Nanobody design against a Flammeovirga nucleotidyltransferase

Target sequence: MDNFKELRWRERFQDLSKSFNKLEVALKRDHSDEIIRAGIIQFFEMTFELSWKTLKDYLESEGYEVKSPRATIQQAYQISVIKEGHQWIDALNKRNLMAHTYDEDLSLEAIHLIEKEYILLLRDLIKFFENEQ

Starting nanobody, numbered sequentially along the chain: QVQLVESGGGLVQAGGSLRLSCAASGITFRLRIMAWYRQDPGKQRALVARIGLYGITKYDDSVKGRFTISRDNAKNTVHLQMNSLKPEDTAVYYCNAAELLGTLSYWGQGTQVTVSS

In silico complex, binder last:
Amino acid sequence: MDNFKELRWRERFQDLSKSFNKLEVALKRDHSDEIIRAGIIQFFEMTFELSWKTLKDYLESEGYEVKSPRATIQQAYQISVIKEGHQWIDALNKRNLMAHTYDEDLSLEAIHLIEKEYILLLRDLIKFFENEQ
Amino acid sequence: QVQLVESGGGLVQAGGSLRLSCAASGITFRLRIMAWYRQDPGKQRALVARIGLYGITKYDDSVKGRFTISRDNAKNTVHLQMNSLKPEDTAVYYCNAAELLGTLSYWGQGTQVTVSS
């Protein structure tokens, strides 16, 4: 086990956990408020980025070489670190588009997608890392 | 081989009602924004009604209170209930399935709605 790579994923996991907590708090606020919606999207983008980078660092500490977010998700699925590979790829594709949604109805649909589907992916991954500590 | 097949159009007197249906195949229906557009001769298609993955609707101002869009994810169908129809509602109506936050979309062949005075 590479000691520097082990320390790297453990440090990034702390940031992931903090960002996830902010996302959960924001999701409990009033979604009809445009500033709240912007905050939810921002925290989701931050949390999602931290999640795949933590995955990357973890996989490298386990001896895998992954060079992209997509490769990282695919490898994590292959070794059962994550269970919902298709949903992770969907989230990867949509994360960059959410901040540019000016239509209120589509913004609310994106918030529901985070709340009902994507947050479950993030929570399960955090649980996995908690068990690996 | 995505297919969107509209039905339910036709000729109706002003004040009457029609129910448009669109049956979808070849897509993951629950993950699509479904919509009805209209096209007048010589004009571009215009949004009439839209329904999202989680049921959030949007209507053109001219049809609010008269038209209701709905979806049935179990049957892969979207419907437009058109009440209190007016001659100005006459148009070809198109079913549309679009990706949330993307540019990919699919269109049906359209169904004619004609409202006589």

All structures and effects on binding described here are a model's predictions, plausible but never measured.

Trial 1 makes three mutations in the starting nanobody, the first template: I33->R in CDR1, and L53->F and G55->K in CDR2. I33 grazes target L106, while L53 forms a backbone hydrogen bond to target E109 and G55 lightly touches that glutamate. Predicted binding is greatly reduced, and no reliable pose remains. All three replacements are larger and may crowd the interface, but their effects cannot be separated.

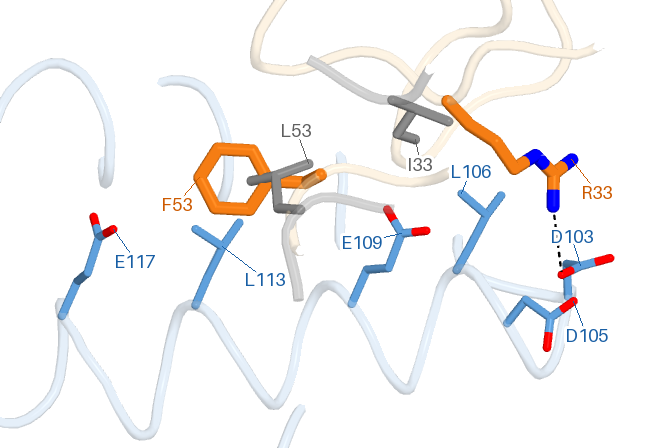
L53->F and I33->R near target D103, D105, L106 and E109, with old side chains in gray, new ones in orange and target residues in blue. These views use one predicted model apiece and draw its polar contacts as dashes; the description keeps to bonds found in a majority of the models.

Trial 2 tests G55->P alone, at the glycine beside target E109. The result is a large reduction in predicted binding, with no dependable placement on the target. Proline restricts the backbone and lacks an amide hydrogen, so it probably cannot follow the turn that glycine allows.

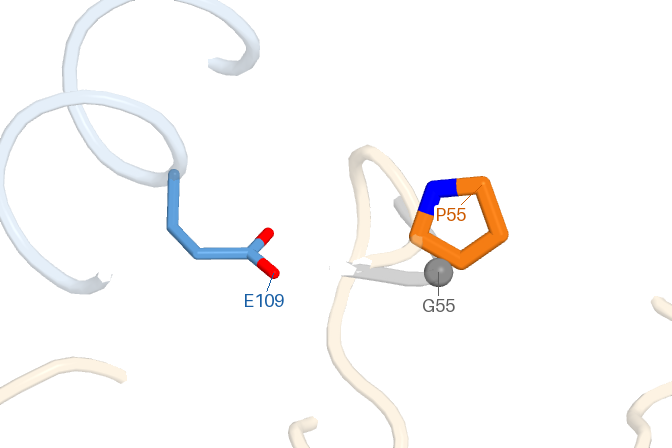
G55->P beside target E109.

Trial 3 is Y54->W in CDR2. The tyrosine packs against target E109, H112, L113 and K116, hydrogen-bonds to E117, and makes a backbone hydrogen bond to E109. Predicted binding is sharply reduced, and the pose becomes uncertain. Tryptophan is still aromatic, but it is wider and has no hydroxyl, so it may fit this helical surface poorly and miss E117.

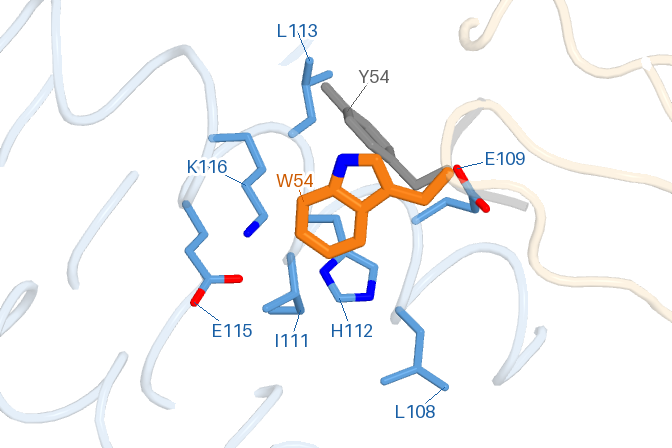
Y54->W laid onto the template's pose, near target E109, H112, L113 and K116.

In trial 4 the mutation is R50->Y, also in CDR2. The arginine forms salt bridges with target D103 and D105 and rests on L106. Predicted binding is much reduced, and the model cannot place the variant confidently. A neutral ring likely leaves this acidic patch without an important countercharge.

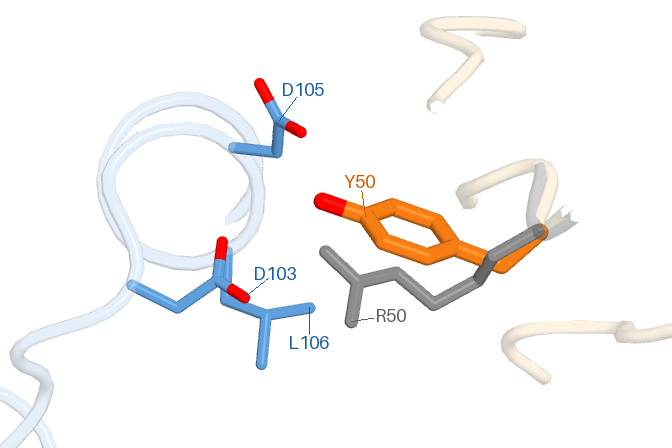
R50->Y laid onto the template's pose, near target D103, D105 and L106.

Trial 5 introduces I33->V, where the isoleucine just reaches target L106. Predicted binding is improved, and this variant becomes the template. Valine keeps the same faint contact, while binder R50 loses its salt bridge to D105 and retains the one to D103. The contacts do not explain the gain, though a side chain one carbon smaller might sit more easily here.

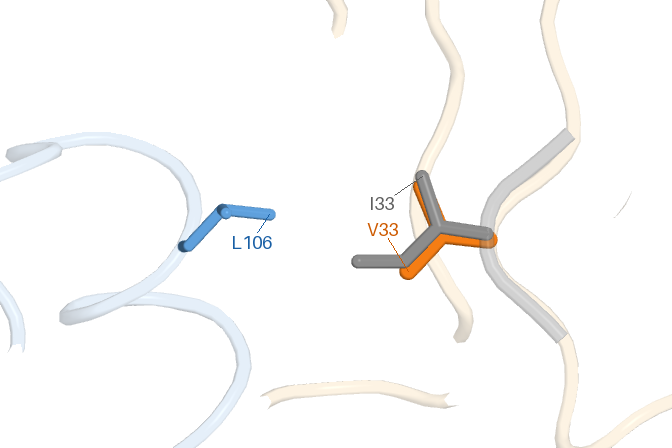
I33->V next to target L106.

Trial 6 tries Y54->N on the new template, where the tyrosine still lies along target E109, H112, L113 and K116 and bonds to E117. A steep reduction in predicted binding follows, leaving no trustworthy pose. Asparagine can hydrogen-bond, but it is probably too short to reach E117 and offers little surface for packing.

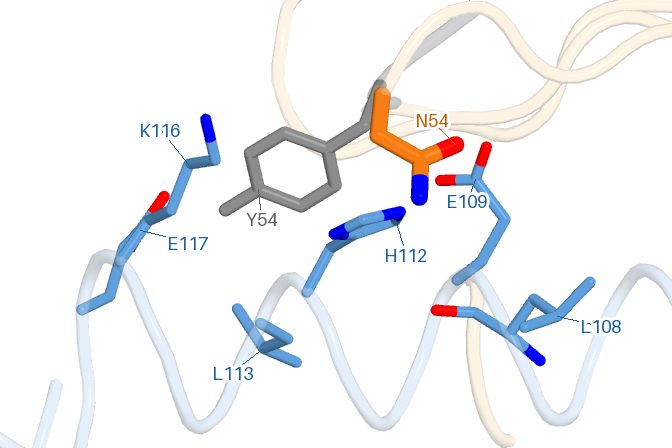
Y54->N laid onto the template's pose, near target E109, H112, L113, K116 and E117.

Trial 7 makes R50->L. At this point the arginine pairs with target D103 and packs against L106. Predicted binding is greatly reduced, again without a settled pose. Leucine could in principle pack against L106, but like tyrosine it carries no charge, which suggests that the attraction to the aspartates matters.

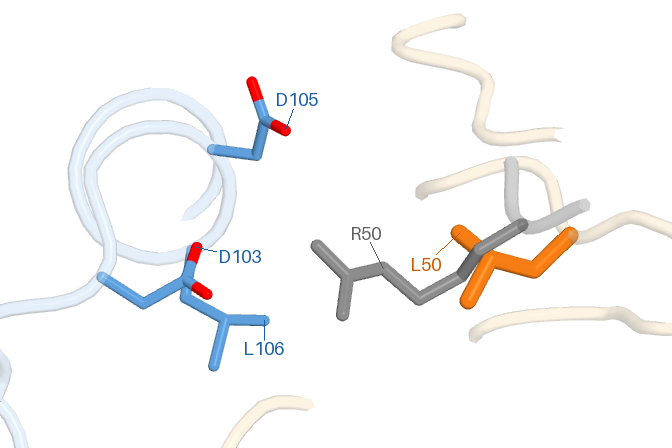
R50->L near target D103, D105 and L106.

Trial 8 moves to CDR3 with L101->F. The leucine lies against target L97, M98 and T101. Predicted binding is reduced, so L101 stays. The phenylalanine keeps all three contacts and also packs on A110, and binder R50 regains its salt bridge to D105. These contacts do not account for the loss; perhaps the rigid ring fits less comfortably than leucine.

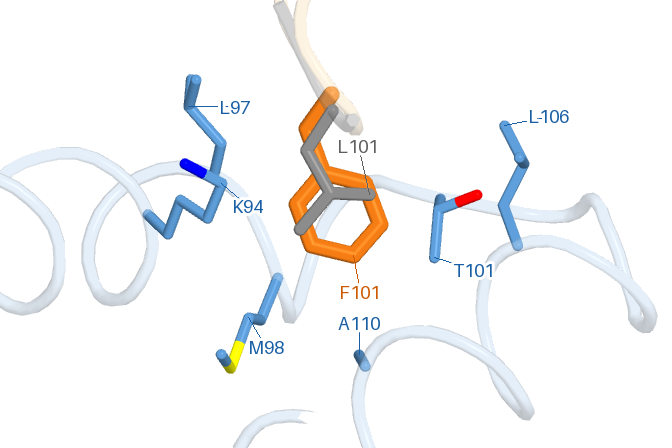
L101->F among target K94, L97, M98, T101 and A110.

Trial 9 is G52->R, at a CDR2 glycine that only brushes target E109. Predicted binding is strongly reduced, and no convincing pose emerges. A positive charge might seem suited to such an acidic neighborhood, but there is probably no room for a long side chain where the loop meets the helix.

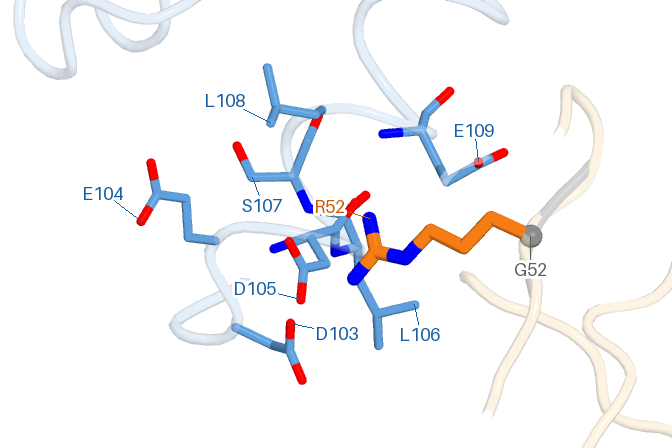
G52->R laid onto the template's pose, along the target stretch from D103 to E109.

Trial 10 tests Y54->Q, replacing the ring that spans target E109 to K116 and the hydrogen bond to E117. Predicted binding is reduced by a wide margin, and the pose is unreliable. Glutamine reaches farther than asparagine but still has no ring. Together with the tryptophan result, this suggests that the site needs tyrosine's particular combination of shape and hydroxyl.

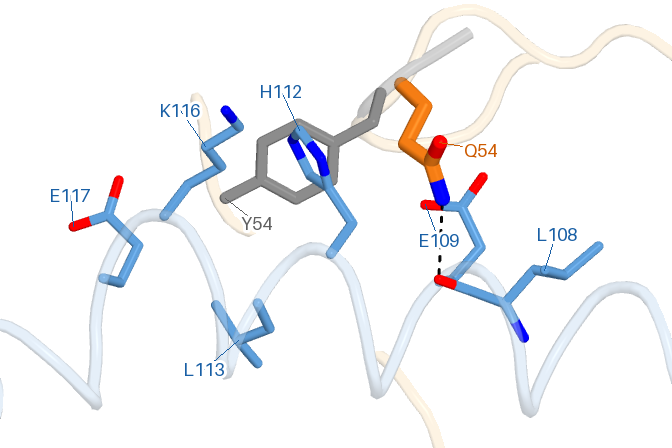
Y54->Q near target E109, H112, L113, K116 and E117.

Trial 11 combines R32->F in CDR1, L53->P in CDR2 and T103->P in CDR3. Binder R32 and T103 have no lasting contact with the target, and L53 has its backbone hydrogen bond to target E109. Predicted binding is improved, and all three mutations join I33->V in the template. P53 now packs on E109 instead of hydrogen-bonding, while F32 and P103 stay off the target.

Elsewhere, binder R50 recovers the salt bridge to D105. Binder L100 gains a backbone hydrogen bond to target K94 and leaves L106, and binder L101 picks up K94 and leaves T101. The prolines may stiffen their loops in a useful shape, but no single mutation can be credited.

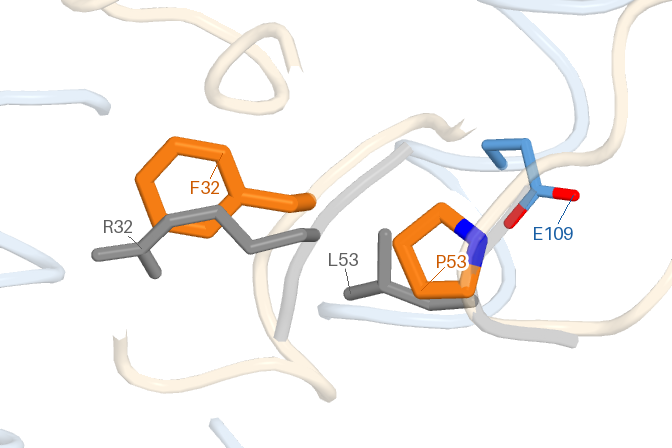
L53->P and R32->F, shown with target E109.

Trial 12 is L100->F in CDR3. The leucine packs on target E109 and has the backbone hydrogen bond to K94. Predicted binding is improved, and F100 is carried into the template. The ring covers E109, A110 and L113, although the bond to K94 is gone. Binder K58 now also packs on D105, and binder L101 gives up a contact with A110. The likely benefit is broader burial of the nonpolar patch formed by target A110 and L113.

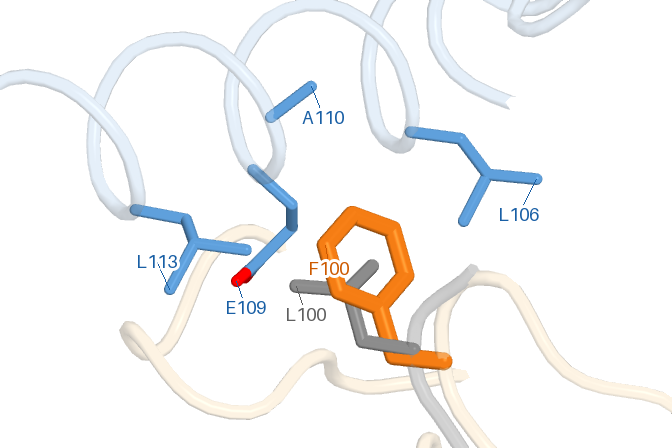
L100->F near target L106, E109, A110 and L113.

Trial 13 makes R30->S in CDR1. This arginine forms a salt bridge with target E117 in the starting design, but only skims it in the current template. Predicted binding is essentially unchanged, and the template keeps R30. Serine makes no persistent contact, so the arginine's marginal one appears to contribute little.

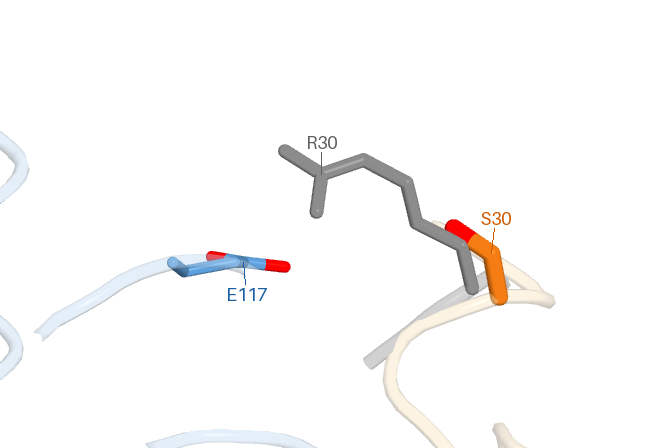
R30->S near target E117.

Trial 14 brings together K58->M in CDR2 with F100->I and L101->Y in CDR3. K58 forms a salt bridge with target D103 and leans on D105. F100 covers target E109, A110 and L113, and L101 packs against K94, L97 and M98. Predicted binding is heavily reduced, and the model finds no firm pose. Losing the charge, losing the ring at 100 or adding a ring at 101 could each contribute, and the trial does not distinguish among them.

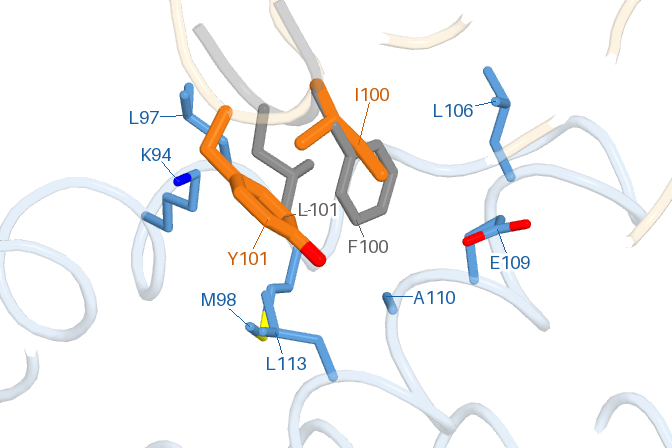
L101->Y and F100->I laid onto the template's pose, near target K94, L97, M98, E109, A110 and L113.

Trial 15 changes three neighbors in CDR2: Y54->D, G55->K and I56->P. All three original residues make backbone hydrogen bonds to target E109. Y54 also has its ring contacts and its bond to E117, and I56 packs on D105, L108, E109 and H112. Predicted binding is greatly reduced, with no credible pose. Aspartate puts a negative charge near two glutamates, lysine adds bulk to the turn, and proline removes a backbone hydrogen-bond donor. Any of these might disrupt the hold on E109.

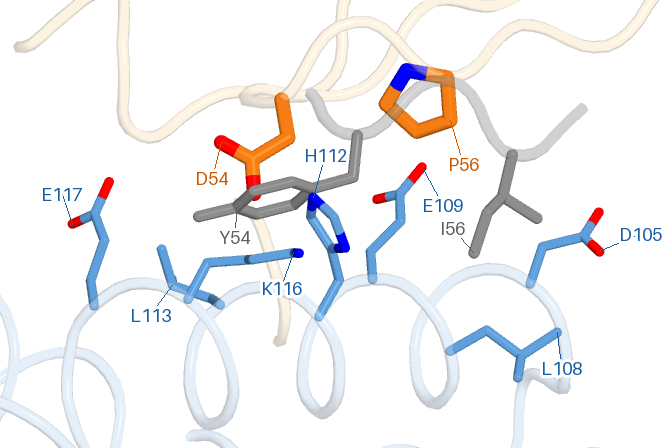
Y54->D and I56->P near target D105, L108, E109, H112, L113, K116 and E117.

The best design overall is the template from trial 12, carrying R32->F, I33->V, L53->P, L100->F and T103->P. Its predicted binding is greatly improved over the start, and its interface is modelled with confidence.

Final nanobody: QVQLVESGGGLVQAGGSLRLSCAASGITFRLFVMAWYRQDPGKQRALVARIGPYGITKYDDSVKGRFTISRDNAKNTVHLQMNSLKPEDTAVYYCNAAEFLGPLSYWGQGTQVTVSS

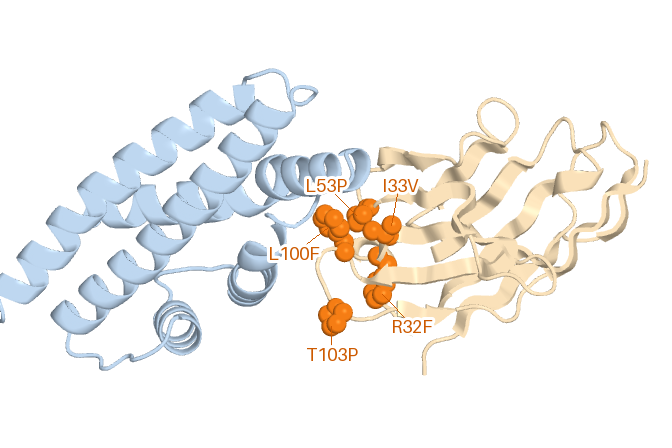
The final complex, with the target in pale blue, the binder in pale orange and the side chains that differ from the start as orange spheres.

The predictions favor a binder whose CDR2 wraps around target E109, with backbone hydrogen bonds from Y54, G55 and I56 and packing from P53. They favor tyrosine at 54, lying along target H112, L113 and K116 and bonding to E117, and glycine at 52 and 55. Target D103 and D105 are best met by positive charge from binder R50, supported by K58, although the lysine is never tested alone. In CDR3, the preferred pairing is phenylalanine at 100 over target A110 and L113 and leucine at 101 against K94, L97 and M98.

At the edge, valine is favored over isoleucine at binder position 33, R30 appears dispensable, and F32, P53 and P103 are supported only as a set. The predictions argue against a neutral residue at 50, a long side chain at 52, replacing Y54, proline at 55 and phenylalanine at 101.